Our target was the LexA repressor DNA-binding domain-containing protein from an uncultured Polaribacter species, and the binder was a nanobody.

The target sequence was: MKKFNLTKKQLKLFNFIKKYIDENNMAPSYEEMKVGTGVSSKCLIFVKINQLQERGWIEKLPGKSRSIIIKV

The starting nanobody was: QVQLVESGGGLVQAGGSLRLSCAASGNTGGIDGMGWYRQTPGSQRELVATIEVNSKGFAGNTNYVDSVKGRFTISGDNAKNTVYLQMSSLKPEDTAVYYCNLVMFNKRDDDYYDYWGQGTQVTVSS

Structure prediction before any mutation:
Amino acid sequence: MKKFNLTKKQLKLFNFIKKYIDENNMAPSYEEMKVGTGVSSKCLIFVKINQLQERGWIEKLPGKSRSIIIKV
Amino acid sequence: QVQLVESGGGLVQAGGSLRLSCAASGNTGGIDGMGWYRQTPGSQRELVATIEVNSKGFAGNTNYVDSVKGRFTISGDNAKNTVYLQMSSLKPEDTAVYYCNLVMFNKRDDDYYDYWGQGTQVTVSS
């Protein structure tokens, strides 16, 4: 398993995504992630999503907003 | 289609300065943000800096990774559709390939397009 530790801000987003999927049976959109975590823009969400993927915690389909899968 | 052209990389001594440039061309209406990332062989691509687009252009929020705060500055030139990374007080650990990034969100469904440059090498010798 190639998982790397998350920063506090990355972990906050990861936990939001996990909770959202658990509650809704679908991935959140970028706008929903922005609003739900209090991040100031979708651009910052985009950055954090890339970091979560690179650190081994999620996968996503390029260009698709509701494509996030939690990696176990 | 958008194309990103990076320039300004090279070899510099520790403590020196470089300015990277990234010019965007093509269908550039609707840019939401641009930024710089860097990568060394065998490592993850790391955020360096981002700048958001607002109603005044490249004048929105900026964000920096902690290791470059106070040393690097991201800025933009609206007329040239170009962002810059001014790098000062360079350290050997700043050695990497630096990639320009651009993101656009579709306002209807939050799908997105992201574009990446081919990278420019920055090498900081001690």
């Amino acid at each position: 398993m190639k998982k790397f530790n998350l920063t506090k801000k990355q972990l906050k987003l990861f936990n939001f995504i996990k909770k959202y999927i658990d509650e809704n049976n679908m991935a959140p959109s970028y706008e929903e992630m922005k609003v739900g975590t209090g991040v100031s823009s979708k651009c910052l969400i985009f950055v954090k999503i890339n970091q979560l993927q690179e650190r081994g915690w999620i996968e996503k389909l390029p260009g698709k907003s509701r494509s996030i899968i939690i990696k176990v | 289609q958008v194309q990103l052209v990076e320039s300004g990389g090279g070899l510099v001594q520790a403590g020196g300065s470089l300015r990277l440039s990234c010019a965007a061309s093509g269908n550039t209406g609707g840019i939401d943000g641009m930024g710089w990332y860097r990568q060394t062989p065998g490592s993850q691509r790391e955020l360096v800096a981002t700048i958001e687009v607002n109603s005044k252009g490249f004048a929105g929020n900026t964000n920096y990774v902690d290791s470059v705060k106070g040393r690097f500055t991201i800025s933009g030139d609206n007329a040239k559709n170009t962002v810059y990374l001014q790098m000062s007080s360079l350290k050997p650990e700043d050695t990497a390939v630096y990639y320009c990034n651009l993101v656009m969100f579709n306002k209807r469904d939050d799908d997105y397009y992201d574009y990446w440059g081919q990278g420019t090498q920055v090498t900081v010798s001690s």

The site combined a helical surface, including target Y30, K42, C43, F46 and V47, with a loop running from K60 to R66. Residues are numbered sequentially along each chain, with no antibody numbering scheme. Nothing was measured in a lab, so every structure and every effect came from computation.

At the start, the binder's CDR3 made most of the contacts, with E52 in CDR2 and framework residues L47 and N63 supplying the rest. Each step applied one or more swaps to the baseline, the best design up to that point. Swaps always refer to binder residues.

We began with S55->K, at a CDR2 serine that had no steady contact with the target. Predicted binding was essentially unchanged, and the baseline stayed. The lysine found no lasting partner either, which probably explains why the added charge mattered so little.

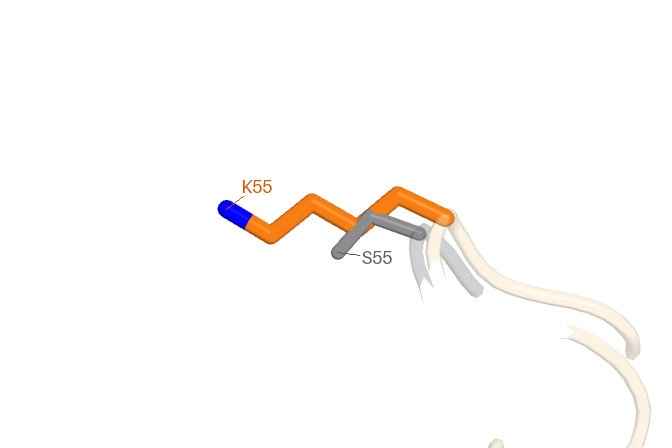
The S55->K swap has no target residue near enough to draw; close-ups show old side chains in gray, new ones in orange and target residues in blue. Only one of the repeated predictions is pictured each time, with dashes for its possible hydrogen bonds; the text goes by what most predictions agree on, which may be fewer bonds.

Next came Y112->R + D114->V in CDR3. The tyrosine had packed against target Y30, F46 and G63 and hydrogen-bonded to K60 and the G63 backbone, while the aspartate lay against F46. Predicted affinity decreased sharply. No reliable pose emerged, perhaps because trading a ring for a positive charge and removing an acid suited this lysine-rich region poorly.

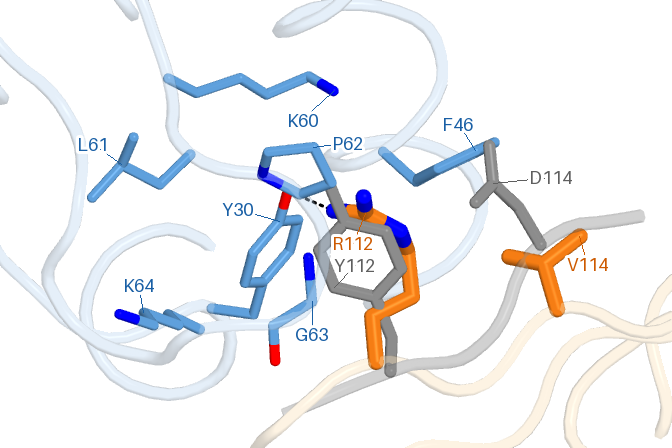
Y112->R + D114->V is shown with target Y30, F46 and K60 through K64.

The third step was N101->D + D110->E. Binder N101 only grazed target F46, whereas D110 packed against S29 and Y30, hydrogen-bonded to the backbone of Y30 and E31, and formed a salt bridge with K42. The variant badly underperformed in silico and could not be placed with confidence. A longer acid may have fitted those backbone bonds poorly, or a new charge beside F46 may have been costly.

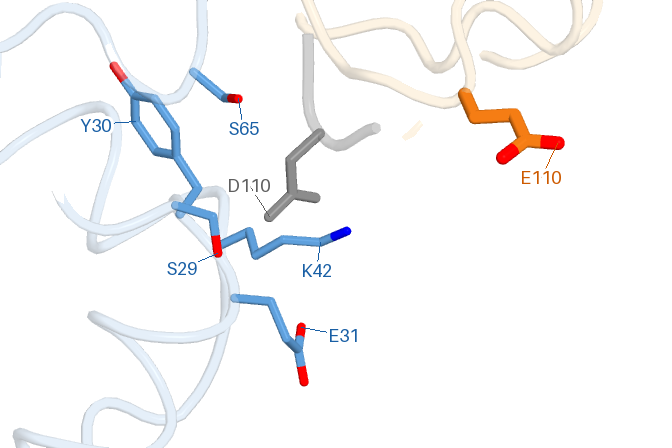
D110->E, laid onto the earlier pose, appears with target S29, Y30, E31, K42 and S65.

In Y113->D + D114->E, the tyrosine had no steady target contact and the aspartate rested on target F46. The modelled interaction got stronger, and this became the baseline. D113 remained out of contact and E114 still lay on F46, but their neighbours rearranged. Binder D111 gained a salt bridge to target K60 and hydrogen bonds to Y30 and the G63 backbone, while D110 lost its links to K42 and E31, and D109 its bond to S65. Extra negative charge may have suited the basic site, though neither swap could take the credit alone.

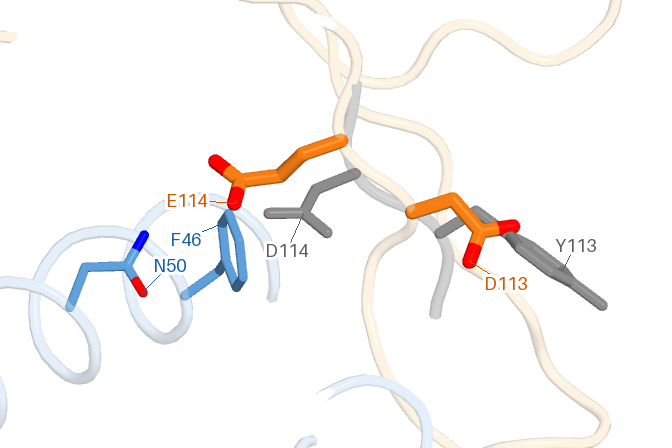
Y113->D + D114->E is shown beside target F46 and N50.

Step five combined V103->Y + D110->L + Y112->D. The valine had packed on target F46, the aspartate had met S29 and Y30, and the tyrosine now lay against Y30, K42, C43 and F46. The predicted effect was strongly negative. With no trustworthy pose, crowding at 103, lost polarity at 110 and the missing ring at 112 were all plausible causes.

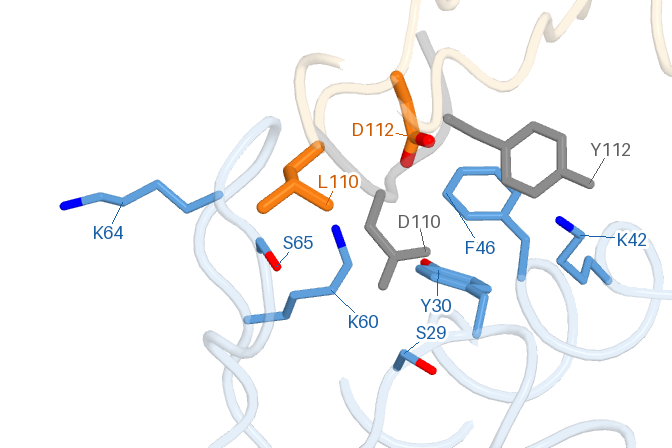
D110->L and Y112->D, laid onto the earlier pose, appear with target residues including Y30, K42, F46 and K60.

Then came D110->R + D111->F. Binder D110 sat against target S29 and Y30, and D111 paired with K60 and hydrogen-bonded to Y30 and G63. Predicted binding was greatly reduced. The binder's position became uncertain, possibly because two small acids had given way to bulky residues, one of them positive, on a basic surface.

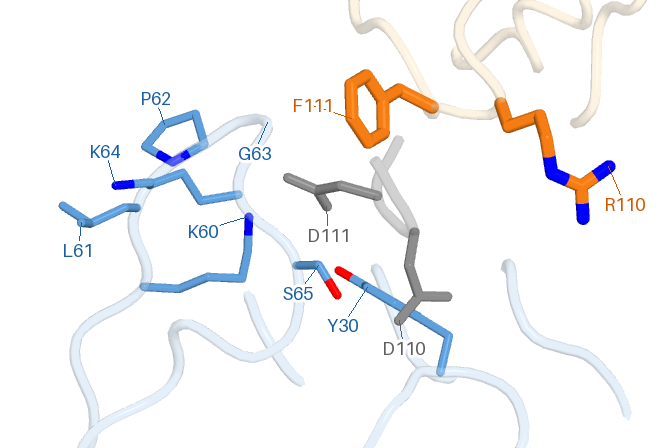
D110->R + D111->F, laid onto the earlier pose, is shown with target Y30 and K60 through S65.

The seventh step, N106->S, shortened a CDR3 residue with no steady target contact. Predicted affinity increased, and the serine was carried forward. The pose shifted, and S106 made a hydrogen bond to target K42 through its backbone. Binder N101 settled on F46, F105 reached C43 and D109 bonded to S29, while D110 and D111 gave up some contacts around S29 and Y30. The smaller side chain may have let the loop seat differently.

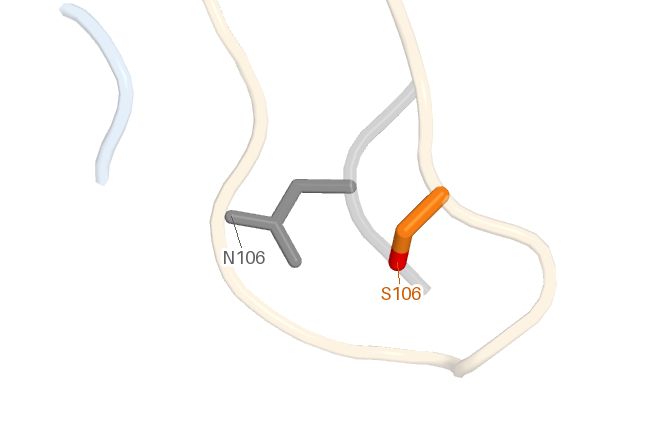
N106->S is shown with the old binder laid onto the new pose and no target residue close enough to draw.

D32->F + D111->Y replaced two aspartates with aromatics. D32, in CDR1, just brushed target C43, while D111 now formed a salt bridge with K64 and a hydrogen bond to the S65 backbone. The modelled interaction became much weaker. There was no dependable pose to inspect, but added bulk or lost negative charge could have been responsible.

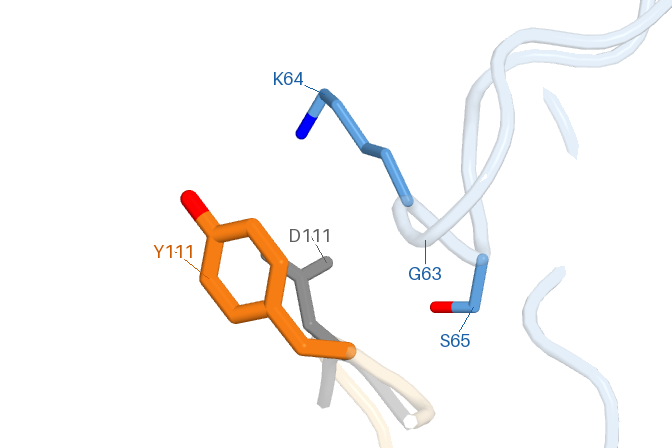
D111->Y appears beside target G63, K64 and S65.

Step nine was M104->R, at a CDR3 position without a steady target contact. It underperformed the baseline in silico. The arginine made no lasting contact either, so its effect was presumably indirect. Binder D110 regained target S29 and K42, but T50 left V47, S106 lost its bond to K42, and D109 lost its bond to S29.

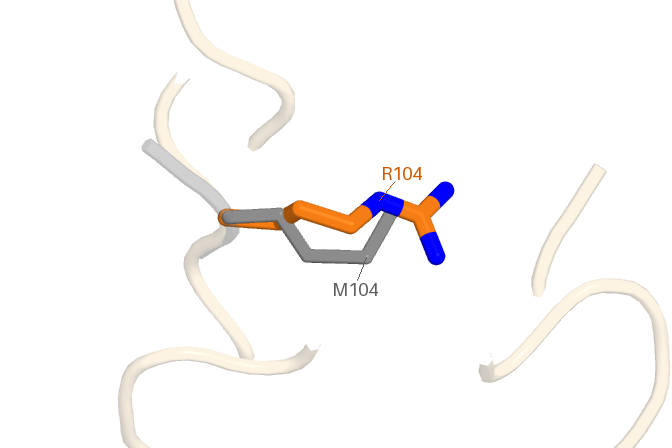
M104->R is shown with no target residue in drawing range.

F105->L + Y112->I exchanged two rings for aliphatic side chains. The phenylalanine had packed on target Y30, K42 and C43, and the tyrosine had lain on Y30, F46 and G63, with hydrogen bonds to Y30, K60 and G63. Predicted affinity fell steeply. L105 hardly reached K42, and I112 packed on Y30, K42 and F46 without any of those hydrogen bonds. Binder D32 picked up contacts with K42 and C43, but these apparently could not make up for the rings.

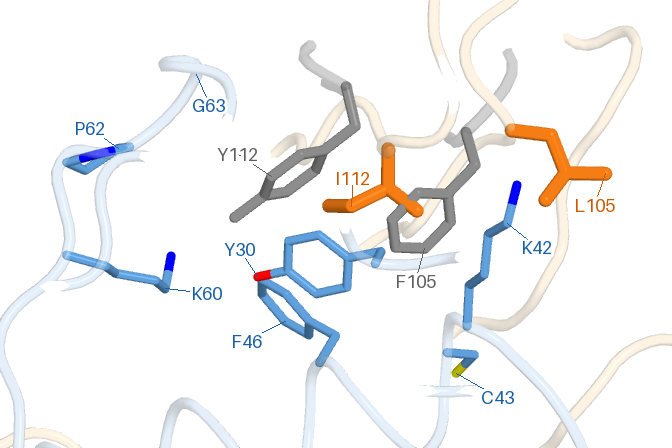
F105->L + Y112->I is shown with target residues including Y30, K42, C43, F46 and K60.

The eleventh step was G29->A + M104->R + D111->S. Neither G29, in CDR1, nor M104 had a steady target contact, while D111 engaged target K64 and S65. Predicted binding was improved, and all three swaps entered the baseline. A29 and R104 stayed clear of the target, and S111 only skimmed S65. Binder D110, however, now packed on S29, made a backbone hydrogen bond to S65 and formed a salt bridge with R66, as S106 and D109 lost hydrogen bonds.

A smaller residue at 111 may have freed D110 to take over at the target loop, although no variant isolated that swap. Notice that M104->R had been unfavorable alone, so either its effect depended on context or its companions outweighed it.

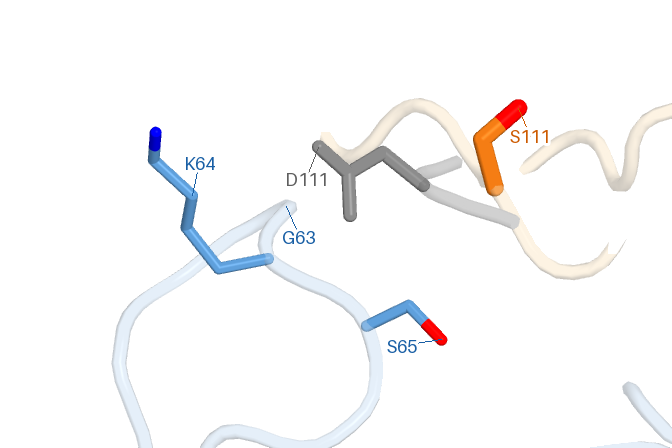
D111->S appears beside target G63, K64 and S65.

Step twelve made Y112->I by itself. In this baseline the tyrosine packed on target Y30, F46 and G63 through S65, and hydrogen-bonded to Y30 and the G63 backbone. The predicted effect was large and negative. Isoleucine still touched Y30 and F46 but no longer reached the loop, and binder D110 swung from S65 and R66 back toward K42. Hydrophobicity was evidently not enough; the tyrosine's reach and hydrogen bonding probably tied the two parts of the site together.

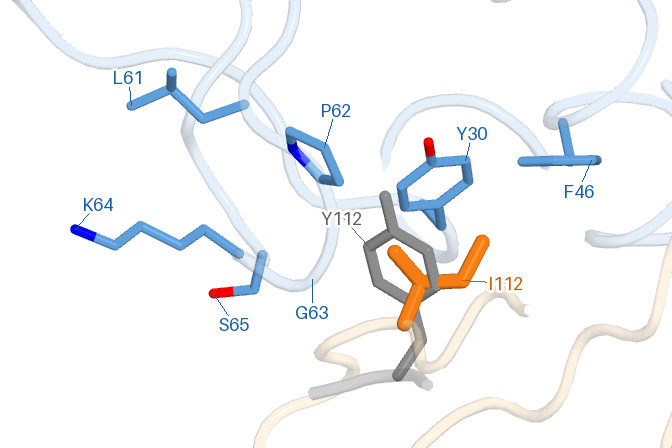
Y112->I is shown with target Y30, F46 and L61 through S65.

In G33->S + F105->T, the CDR1 glycine had only a faint contact with target C43, and the phenylalanine covered Y30, K42 and C43. The modelled interaction weakened severely. No convincing pose was found. Threonine was probably too small to cover that patch, though adding a side chain at 33 may also have interfered.

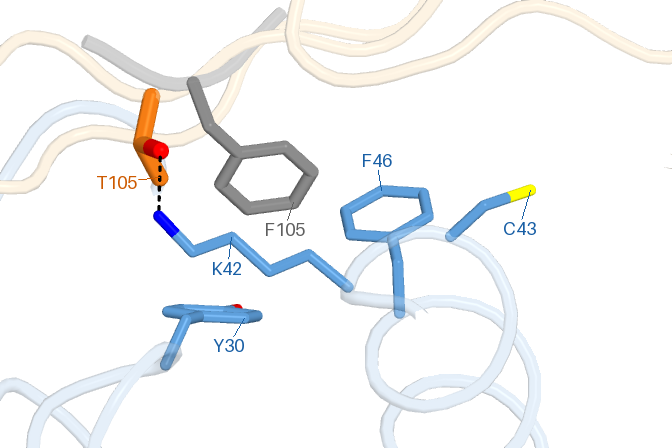
F105->T appears with target Y30, K42, C43 and F46.

G33->R + T50->Q + S106->R enlarged three small residues. G33 grazed target C43, T50 in CDR2 packed on V47, and S106 lightly touched K42. This variant fell far short of the baseline in silico. Its placement was uncertain, and both crowding and repulsion between the arginines and the basic target were possible explanations.

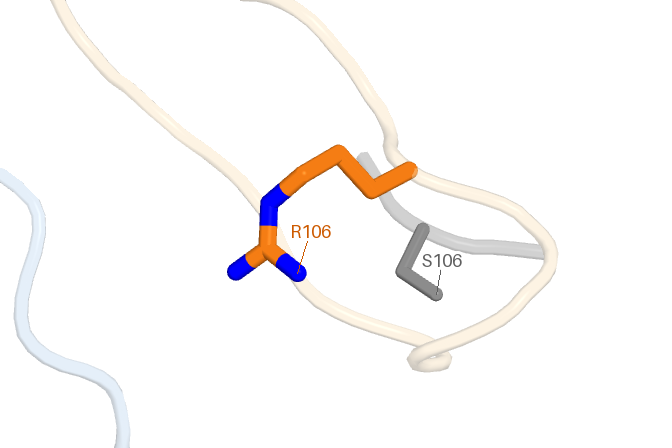
S106->R is laid onto the earlier pose, with no target residue near enough to draw.

Step fifteen, F105->E, put an acid in place of the ring lying on target Y30, K42 and C43. Predicted affinity decreased greatly. Yet the glutamate looked well connected, with a salt bridge to K42, hydrogen bonds to S65 and the backbone of Y30 and E31, and packing on Y30 and S65. It no longer covered C43, however, while binder N101 left F46 and Y112 lost its hydrogen bond to Y30. Burying a charge costs its bound water, and these polar contacts seemingly could not replace aromatic packing.

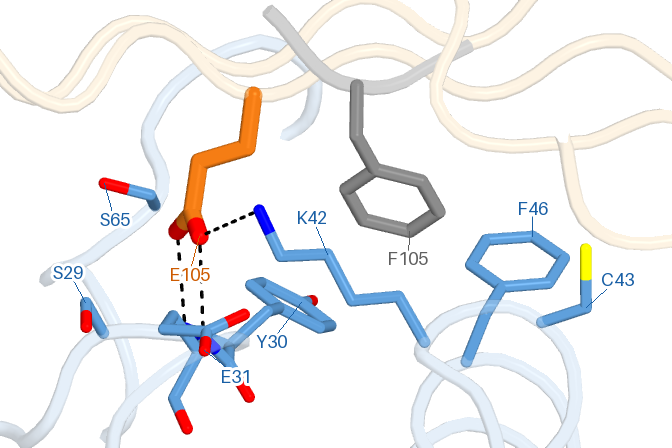
F105->E is shown with target residues including Y30, E31, K42, C43 and S65.

D110->P + E114->S removed two acids. D110 had its links to target S29, S65 and R66, though it sat near the like-charged E32. E114 by now packed on F46 and P62, paired with K60 and hydrogen-bonded to the G63 backbone. Predicted binding was much reduced. P110 kept only the backbone bond to S65, S114 kept only F46, and binder Y112 slipped off K64. Losing both salt bridges was a likely cause.

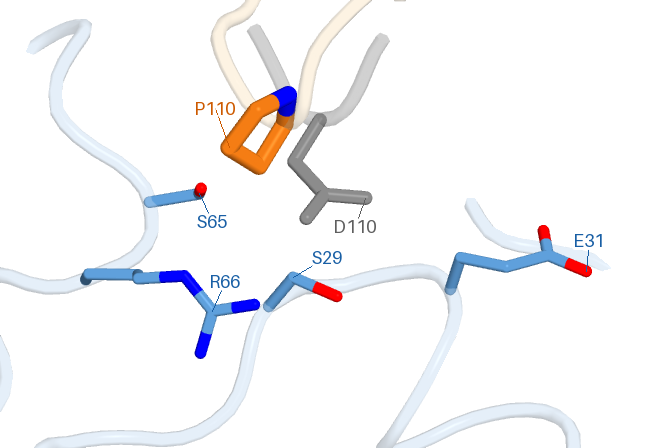
D110->P appears with target S29, E31, S65 and R66.

In K107->R + E114->S, the lysine had no steady target contact, while the glutamate engaged target F46, K60, P62 and G63. The predicted effect was heavily negative. R107 stayed out of contact and S114 again touched only F46, while binder T50, N101 and F105 lost packing on V47, F46 and C43, respectively. Since the other swap kept its charge and made no contact, suspicion fell on E114->S, although it was never tried alone.

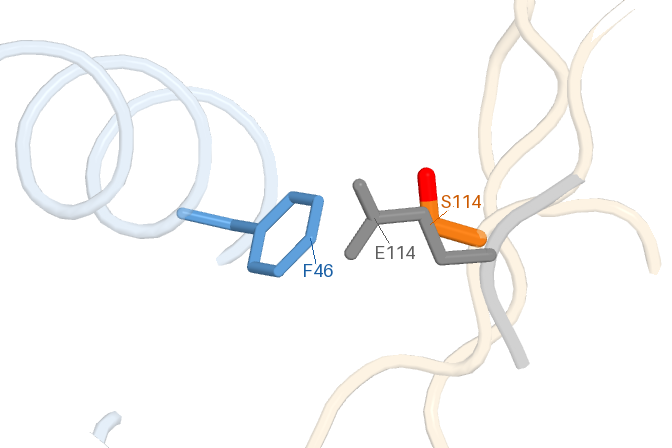
E114->S is shown beside target F46, with the old binder laid onto the new pose.

The best design overall was therefore the one from step eleven, carrying G29->A + M104->R + N106->S + D111->S + Y113->D + D114->E. It far outperformed the start in silico, and its interface was predicted with confidence.

Its sequence was: QVQLVESGGGLVQAGGSLRLSCAASGNTAGIDGMGWYRQTPGSQRELVATIEVNSKGFAGNTNYVDSVKGRFTISGDNAKNTVYLQMSSLKPEDTAVYYCNLVRFSKRDDSYDEYWGQGTQVTVSS

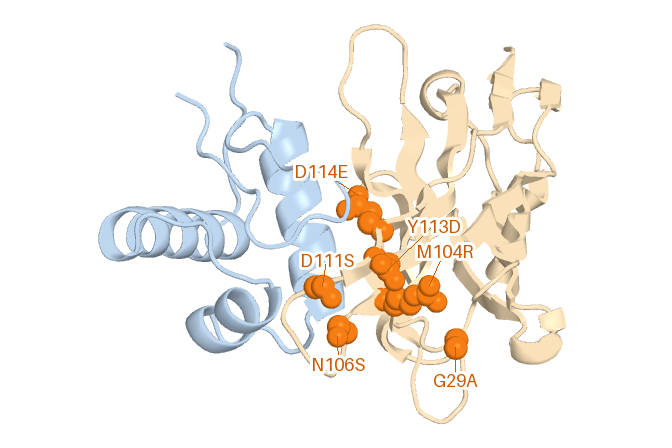
The final complex shows the target in pale blue, the binder in pale orange and the side chains that differ from the start as orange spheres.

So what did this target want from a binder? Above all, the predictions favored two aromatics in CDR3: a phenylalanine at 105 covering target Y30, K42 and C43, and a tyrosine at 112 linking Y30 and F46 to the loop around G63. They also favored acids facing that loop, with D110 pairing with R66 and E114 with K60, though this evidence came from combined swaps. Small residues at 106 and 111 fitted well.

Around that core, binder N101 and V103 packed on target F46, L47 and T50 on V47, and E52 met S41 and C43. Framework Y37 lay against target N50, and Q44 and E46 against E54, but these were never varied.

The predictions argued against replacing either ring, even with a residue that made new polar contacts, and against removing the acids at 110 and 114. More tentatively, they disfavored bulky or positive side chains at the small positions facing the target.